The target was a type VI secretion-associated protein from Hyphomicrobiales.

Target sequence: MPAEHLTPGFFGKIPATGDFVARRLPRDFVRMWDRLAARHLVRLLELELWPTDRGLRFLLNIAGRGTVAGVAVPSSDRVGRRFPLTASAPCPGAGPDTIADASEWFGQVEETLATVRDDGGNADRLAETLAGLPFPRLPRSTDGTHGKALWLWTRNTPPVEADPEAPQGALDRLFAPVSEAG

Starting minibinder sequence: MEFDEDAFYRALDEALEGISDDEAIQIFYNLKRRKPPSFEEFKRYVEERSGGIDEELLRELFAEYRLMH

Modelled complex:
């Protein structure tokens, strides 16, 4: 059966629960992502710059582990403390030139996260739904940009390169308020 | 004294007798974001997520948790 190598795990908060949830993710990815989220994504949520219907899609190259692909959506816990809900899966050899072929998968993950967030779902249901998503066959990247650490985009934008230690510029471009016509 | 995340995970893995990575991550991040509880609150939180625990090991884990904060 195809798709076994792209079974997503997840980390973050689901409003129906009181605690962080985590499934099928390595400790080193969670550490890196939690740091990025706490420093840069929670701020977007608190400033109301991250629309609830716009998932943040990413491709992250982790030294020593390879590339992971995923989606984060705005979320919170039961008492309203904001923190994103993120799903990701290993995607070895993938790059920005190859992820267009997976646009349907990114959309399905995004919709799954939003549905669990909005409909009172729990971690077990999220784990089951993510495991059932069709895995796209991603060709290996032929682009010489291999080695860039982070790419970010939304459903309406092409991937933007970012530094995982300083993603602010990319995030500002993706979530900047629409010009109000000065 | 600086907090050592790897030491905390080792203490957690030892105290909870083969806890899964999923469970360890969940415990770690919920504890990281909370004000330090009393030992009794900490014990209750951990025991709800385990099948049992040695109290001596739990106090060692609590010591590592206190260094986190």
């Amino acid at each position: 059966m195809p798709a076994e190598h792209l079974t997503p795990g997840f980390f973050g908060k689901i409003p129906a629960t009181g605690d962080f949830v985590a499934r099928r993710l390595p400790r080193d990815f969670v550490r890196m992502w939690d740091r990025l989220a706490a420093r840069h994504l929670v701020r977007l949520l608190e400033l109301e710059l991250w629309p609830t219907d716009r998932g943040l899609r990413f491709l992250l190259n982790i030294a020593g582990r390879g590339t992971v692909a995923g989606v984060a959506v705005p979320s919170s816990d039961r008492v309203g403390r904001r923190f994103p809900l993120t799903a990701s899966a290993p995607c070895p050899g993938a790059g920005p030139d190859t992820i267009a072929d997976a646009s349907e998968w990114f959309g399905q993950v995004e919709e799954t996260l939003a549905t669990v967030r909005d409909d009172g779902g729990n971690a077990d249901r999220l784990a089951e739904t993510l495991a059932g998503l069709p895995f796209p066959r991603l060709p290996r990247s032929t682009d010489g940009t291999h080695g860039k650490a982070l790419w970010l985009w939304t459903r309406n934008t092409p991937p933007v390169e970012a530094d995982p230690e300083a993603p602010q510029g990319a995030l500002d471009r993706l979530f900047a308020p629409v010009s109000e016509a000065g | 004294m600086e907090f050592d995340e790897d030491a905390f995970y080792r203490a957690l893995d030892e105290a909870l007798e083969g806890i899964s990575d999923d469970e360890a991550i969940q415990i770690f991040y919920n504890l990281k974001r909370r004000k330090p509880p009393s030992f009794e609150e900490f014990k209750r939180y951990v025991e709800e997520r385990s099948g049992g625990i040695d109290e001596e090991l739990l106090r060692e884990l609590f010591a590592e948790y206190r260094l986190m904060h």

All structures and binding outcomes described here were estimated by computation, and none has been measured.

## Candidate 1: Q26A

Binder Q26, in helix 2, lay against target F20 and V21 and hydrogen-bonded to the backbone of target A22. With Q26A included, the binder was predicted to outbind the starting design, and it became the current lead. Alanine only grazed target F20 and A22, while binder I25 gained contact with target F11. The smaller side chain may have let the helix settle more comfortably, outweighing the lost hydrogen bond.

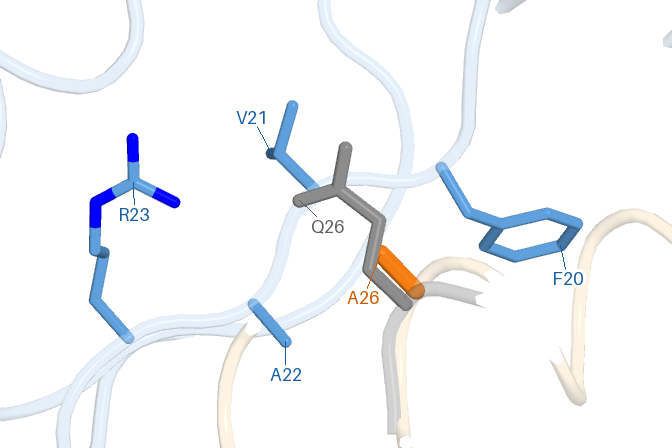
Q26A beside target F20, V21, A22 and R23, with the old side chain gray, the new one orange and target residues blue. Each close-up shows one of several predicted models, with close polar atoms joined by dashes; the discussion ignores those that don't recur across predictions.

## Candidate 2: R33Y

Binder R33, also in helix 2, rested on target F20 and formed a salt bridge with target D34. With R33Y applied, predicted binding was maintained, and the lead stood. Tyrosine contacted target F20, D34 and F83 and hydrogen-bonded to D34, while binder D21 added packing against target R27. These gains probably just offset the lost charge pair.

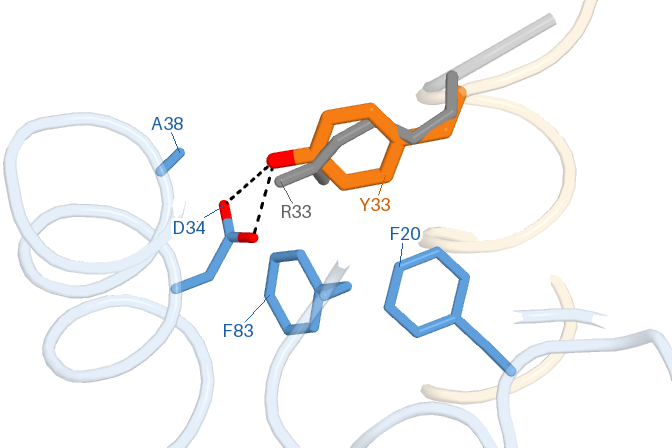
R33Y with target F20, D34, A38 and F83.

## Candidate 3: N30Q and R33L

Binder N30, in helix 2, touched target D19 and F20 and hydrogen-bonded to the F20 backbone, while binder R33 bridged to target D34. Once N30Q and R33L were engineered in, the model made the binder a far looser partner, and both were discarded. No reliable complex emerged. Glutamine may have been too long for the backbone bond, and leucine could offer target D34 no polar partner, but the effects could not be separated.

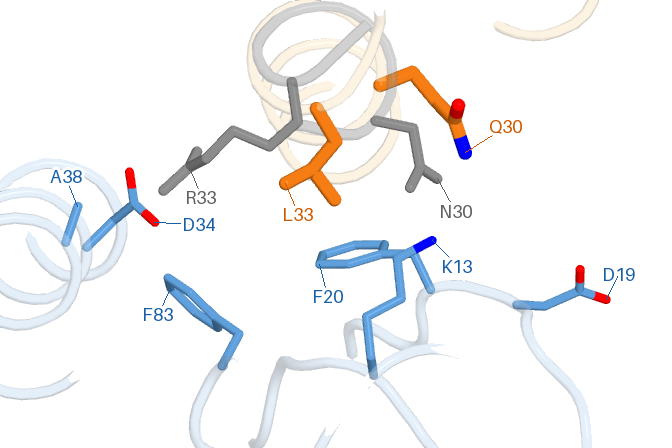
N30Q and R33L near target K13, D19, F20, D34, A38 and F83.

## Candidate 4: I25Y and Y29I

In helix 2, binder I25 contacted target F11, A22, R27 and V30, and binder Y29 covered target F11, F20, V30 and D34. The I25Y/Y29I variant was expected to bind less tightly than the current lead and was set aside. Y25 retained only target R27 and V30, and I29 only target F11 and F20. Binder D13 and D21 lost their salt bridges to target R27, although new hydrogen bonds formed to target G18 and D19. The exchange apparently fitted this largely hydrophobic patch less well, though neither mutation could be blamed individually.

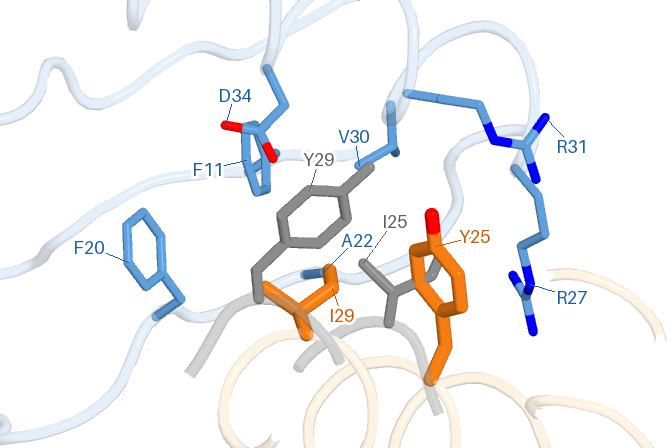
I25Y and Y29I with target F11, F20, A22, R27, V30, R31 and D34.

## Candidate 5: E41D

Binder E41, in helix 3, had no persistent contact with the target. With E41D included, the binder was predicted to outperform the current lead, and it took over that role. Aspartate likewise stayed clear of the target, and binder I25 lost its contact with target F11. The contacts did not explain the gain.

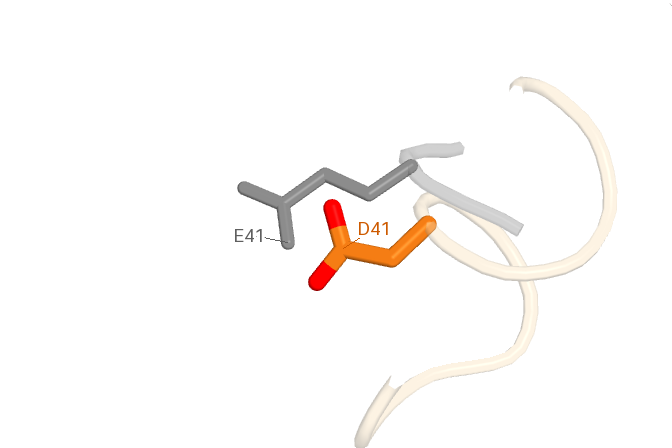
E41D, with no target residue close enough to be drawn.

## Candidate 6: E56G

Binder E56 sat in helix 4, away from the interface. With E56G applied, computed binding was essentially unchanged, and the mutation was not kept. Glycine made no target contact either. The salt bridge between binder D13 and target R27 disappeared, suggesting that it contributed little.

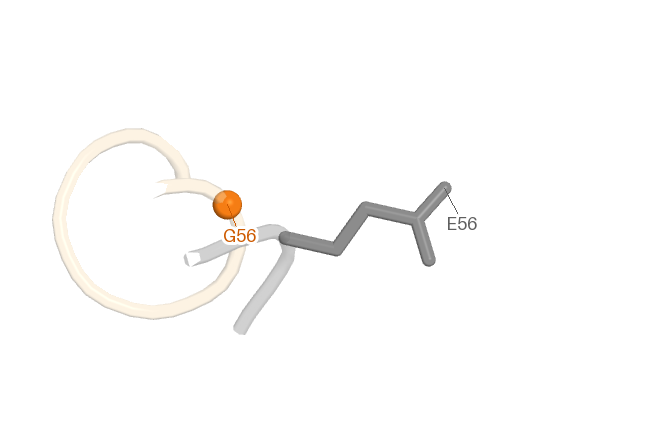
E56G, with no target residue near enough to show.

## Candidate 7: N30S

N30S shortened the binder side chain that lay against target D19 and F20 and bonded to the F20 backbone. The resulting binder was modelled as a looser partner, so asparagine stayed. Serine merely brushed target D19, and contacts shifted elsewhere, with binder R33 leaving target F20. Asparagine probably had the right reach for the backbone of this target loop, a reading consistent with candidate 3.

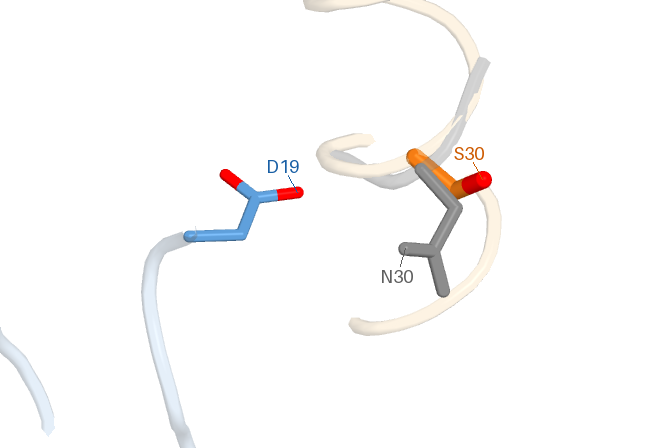
N30S near target D19, with the old binder superimposed on the new pose.

## Candidate 8: I25E

I25E replaced the binder isoleucine that sat among target A22, R27 and V30. This variant was expected to bind far less tightly than the current lead and was rejected. Glutamate kept contact only with target V30, and the salt bridges from binder D13 and D21 to target R27 were lost. Despite the nearby arginine, the site seemed to favor a compact hydrophobic side chain, perhaps because a carboxylate is costly to bury.

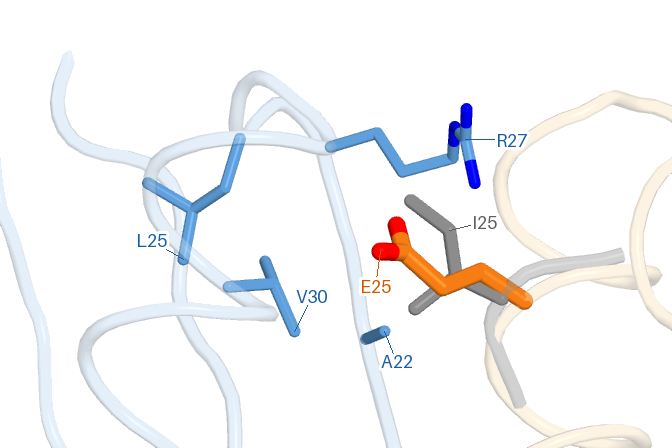
I25E with target A22, L25, R27 and V30.

## Candidate 9: D22S and R34E

In helix 2, binder D22 touched target A22 and R23 and hydrogen-bonded to the backbone of target R24, while binder R34 formed a salt bridge with target D19. Carrying D22S and R34E, the binder was predicted to fall far short of the current lead, and neither was retained. It could not be docked with confidence. Serine may have forfeited the backbone bond, and glutamate may have repelled target D19; either or both could have been responsible.

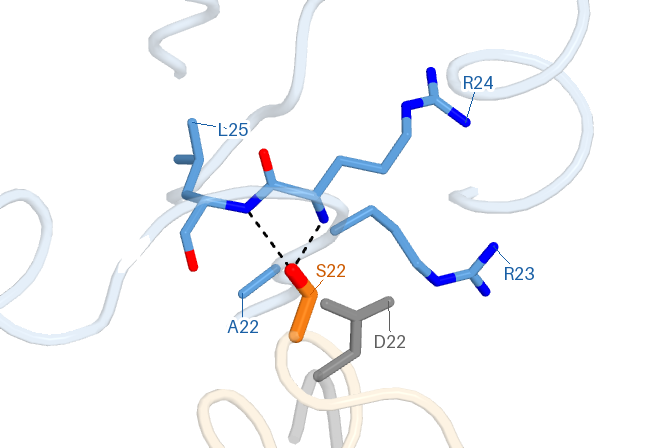
D22S beside target A22, R23, R24 and L25.

## Candidate 10: Y45N

Binder Y45, in helix 3, made only glancing contact with target D19. With Y45N applied, predicted binding was sharply reduced, and tyrosine was retained. Asparagine had no lasting target contact, but so small a loss hardly explained the result. The aromatic ring may have supported the binder's own fold.

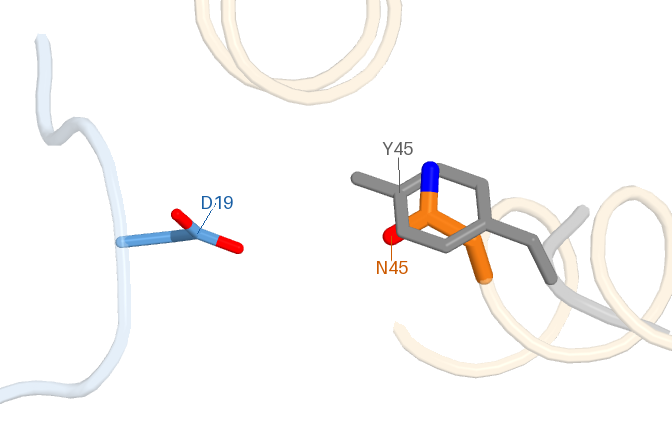
Y45N near target D19.

## Candidate 11: Y9R

Binder Y9, in helix 1, lay against target R27. When Y9R was introduced, the binder became a looser partner in the model, and the lead was unchanged. The new arginine sat close to target R31, whose salt bridge passed from binder E5 to binder D6. Lost aromatic packing and repulsion between like charges were plausible causes.

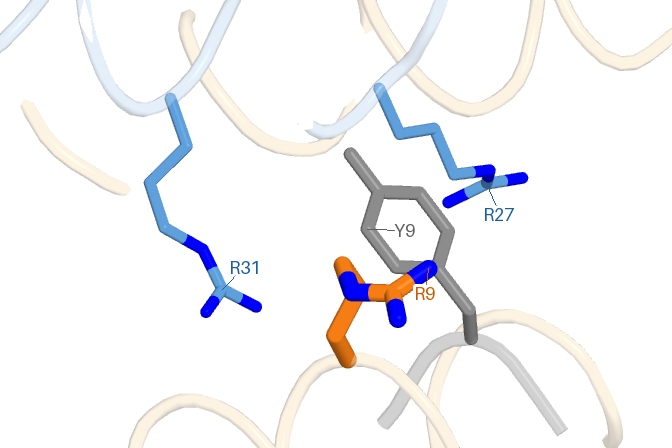
Y9R with target R27 and R31.

## Candidate 12: D22K

D22K reversed the charge of the binder residue that touched target A22 and R23 and bonded to the target R24 backbone. The variant was expected to bind much more weakly than the current lead and was dropped. No dependable binding mode was found. Lysine cannot accept a hydrogen bond as aspartate does, and it was probably unwelcome beside target R23 and R24. Together with candidate 9, this pointed to a need for the carboxylate.

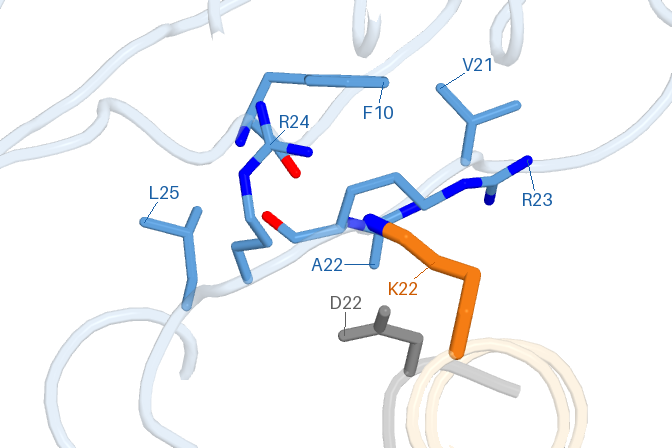
D22K superimposed on the earlier design's pose, with target F10, V21, A22, R23, R24 and L25.

## Candidate 13: R49H

Binder R49, in helix 3, formed a salt bridge with target D19. With R49H included, the binder was predicted to track the current lead closely, and the mutation was not adopted. Histidine made no sustained target contact, and the bridge from binder D13 to target R27 also lapsed. The arginine was perhaps dispensable because binder R34 also paired with target D19.

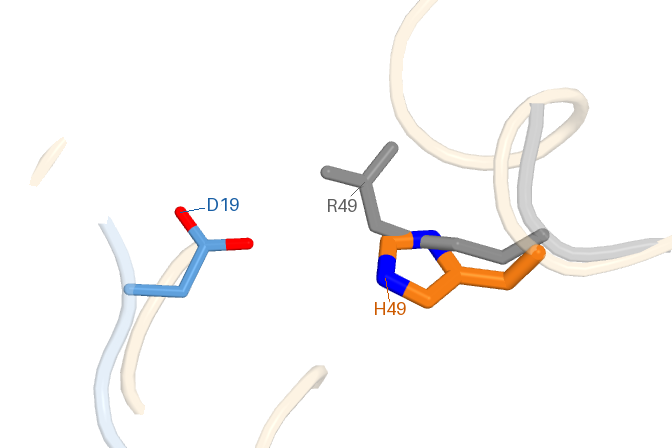
R49H near target D19.

## Candidate 14: D21E and R33Y

Binder D21, in helix 2, formed a salt bridge with target R27, and binder R33 touched target F20 and bridged to target D34. With D21E and R33Y applied, predicted binding was enhanced, and this became the current lead. Glutamate kept the bridge and also lay along target R27, which lost binder D13 as a partner. Tyrosine again contacted target F20 and F83 and hydrogen-bonded to target D34. Since R33Y alone had been neutral on an earlier lead, the longer acid may have helped, but D21E was never tested separately.

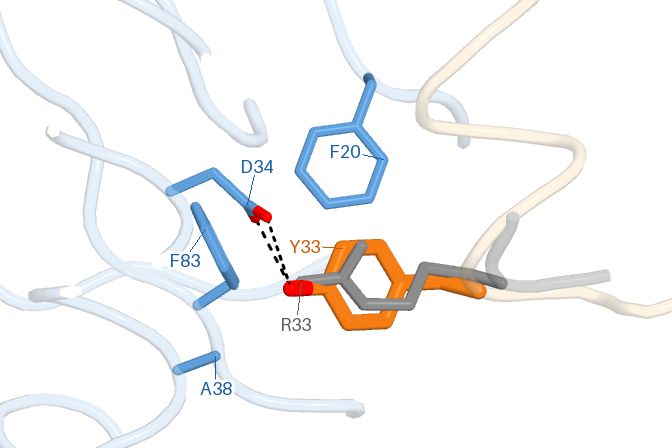
R33Y with target F20, D34, A38 and F83.

## Candidate 15: Y9E

Y9E placed an acid where the binder's tyrosine had rested on target R27. The model made this binder a looser partner, and the mutation was discarded. Glutamate still touched target R27 and formed salt bridges with both it and target R31, and binder D13 regained its bridge to target R27. However, binder E5 lost target R31 and lay near the like-charged target D34. As both charges had fared worse here, the neutral ring probably suited the arrangement of helix 1 better.

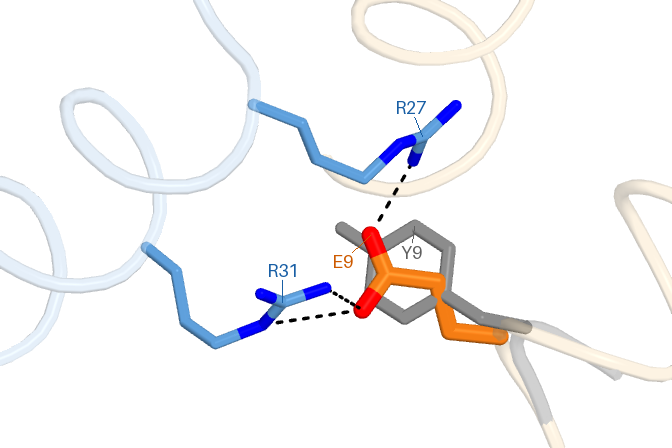
Y9E with target R27 and R31, the old binder superimposed on the new pose.

## The final design and the target's preferences

Candidate 14 was the best design overall, carrying D21E, Q26A, R33Y and E41D. Its interface was modelled with confidence, and it was predicted to bind far better than the starting design.

Final sequence: MEFDEDAFYRALDEALEGISEDEAIAIFYNLKYRKPPSFEDFKRYVEERSGGIDEELLRELFAEYRLMH

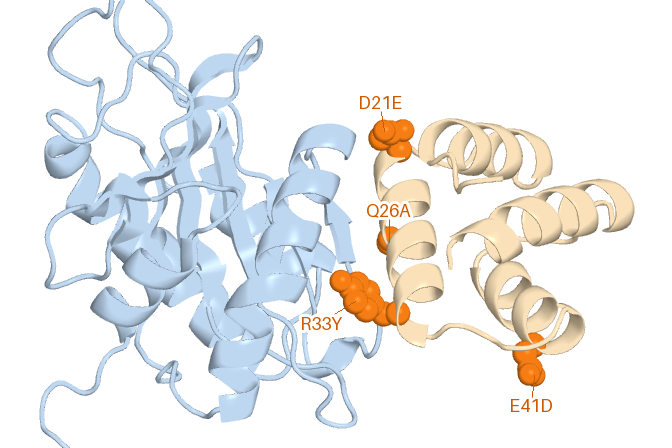
The final complex, with the target pale blue, the binder pale orange and side chains that differ from the start as orange spheres.

The predictions favored an interface carried by binder helix 2. Its center was a compact hydrophobic I25 against target A22, R27 and V30, with an aromatic Y29 over target F11, F20 and V30 and a small alanine at binder position 26. Binder D22 and N30 supplied hydrogen bonds to the target backbone, apparently calling for a carboxylate and a short amide respectively.

Around this center, the favored design paired binder E21 with target R27 and set binder Y33 against target F20, D34 and F83, a combination that helped when introduced together. It retained salt bridges from binder E5, K32 and R34 to target R31, D34 and D19 respectively, whereas those of binder D13 and R49 appeared expendable. Tyrosine was preferred at binder positions 9 and 45, and aspartate at 41 for reasons that remained unclear. The predictions argued against either charge at binder position 9, lysine at 22, an acid at 25, serine at 30, asparagine at 45, and exchanging the residues at 25 and 29.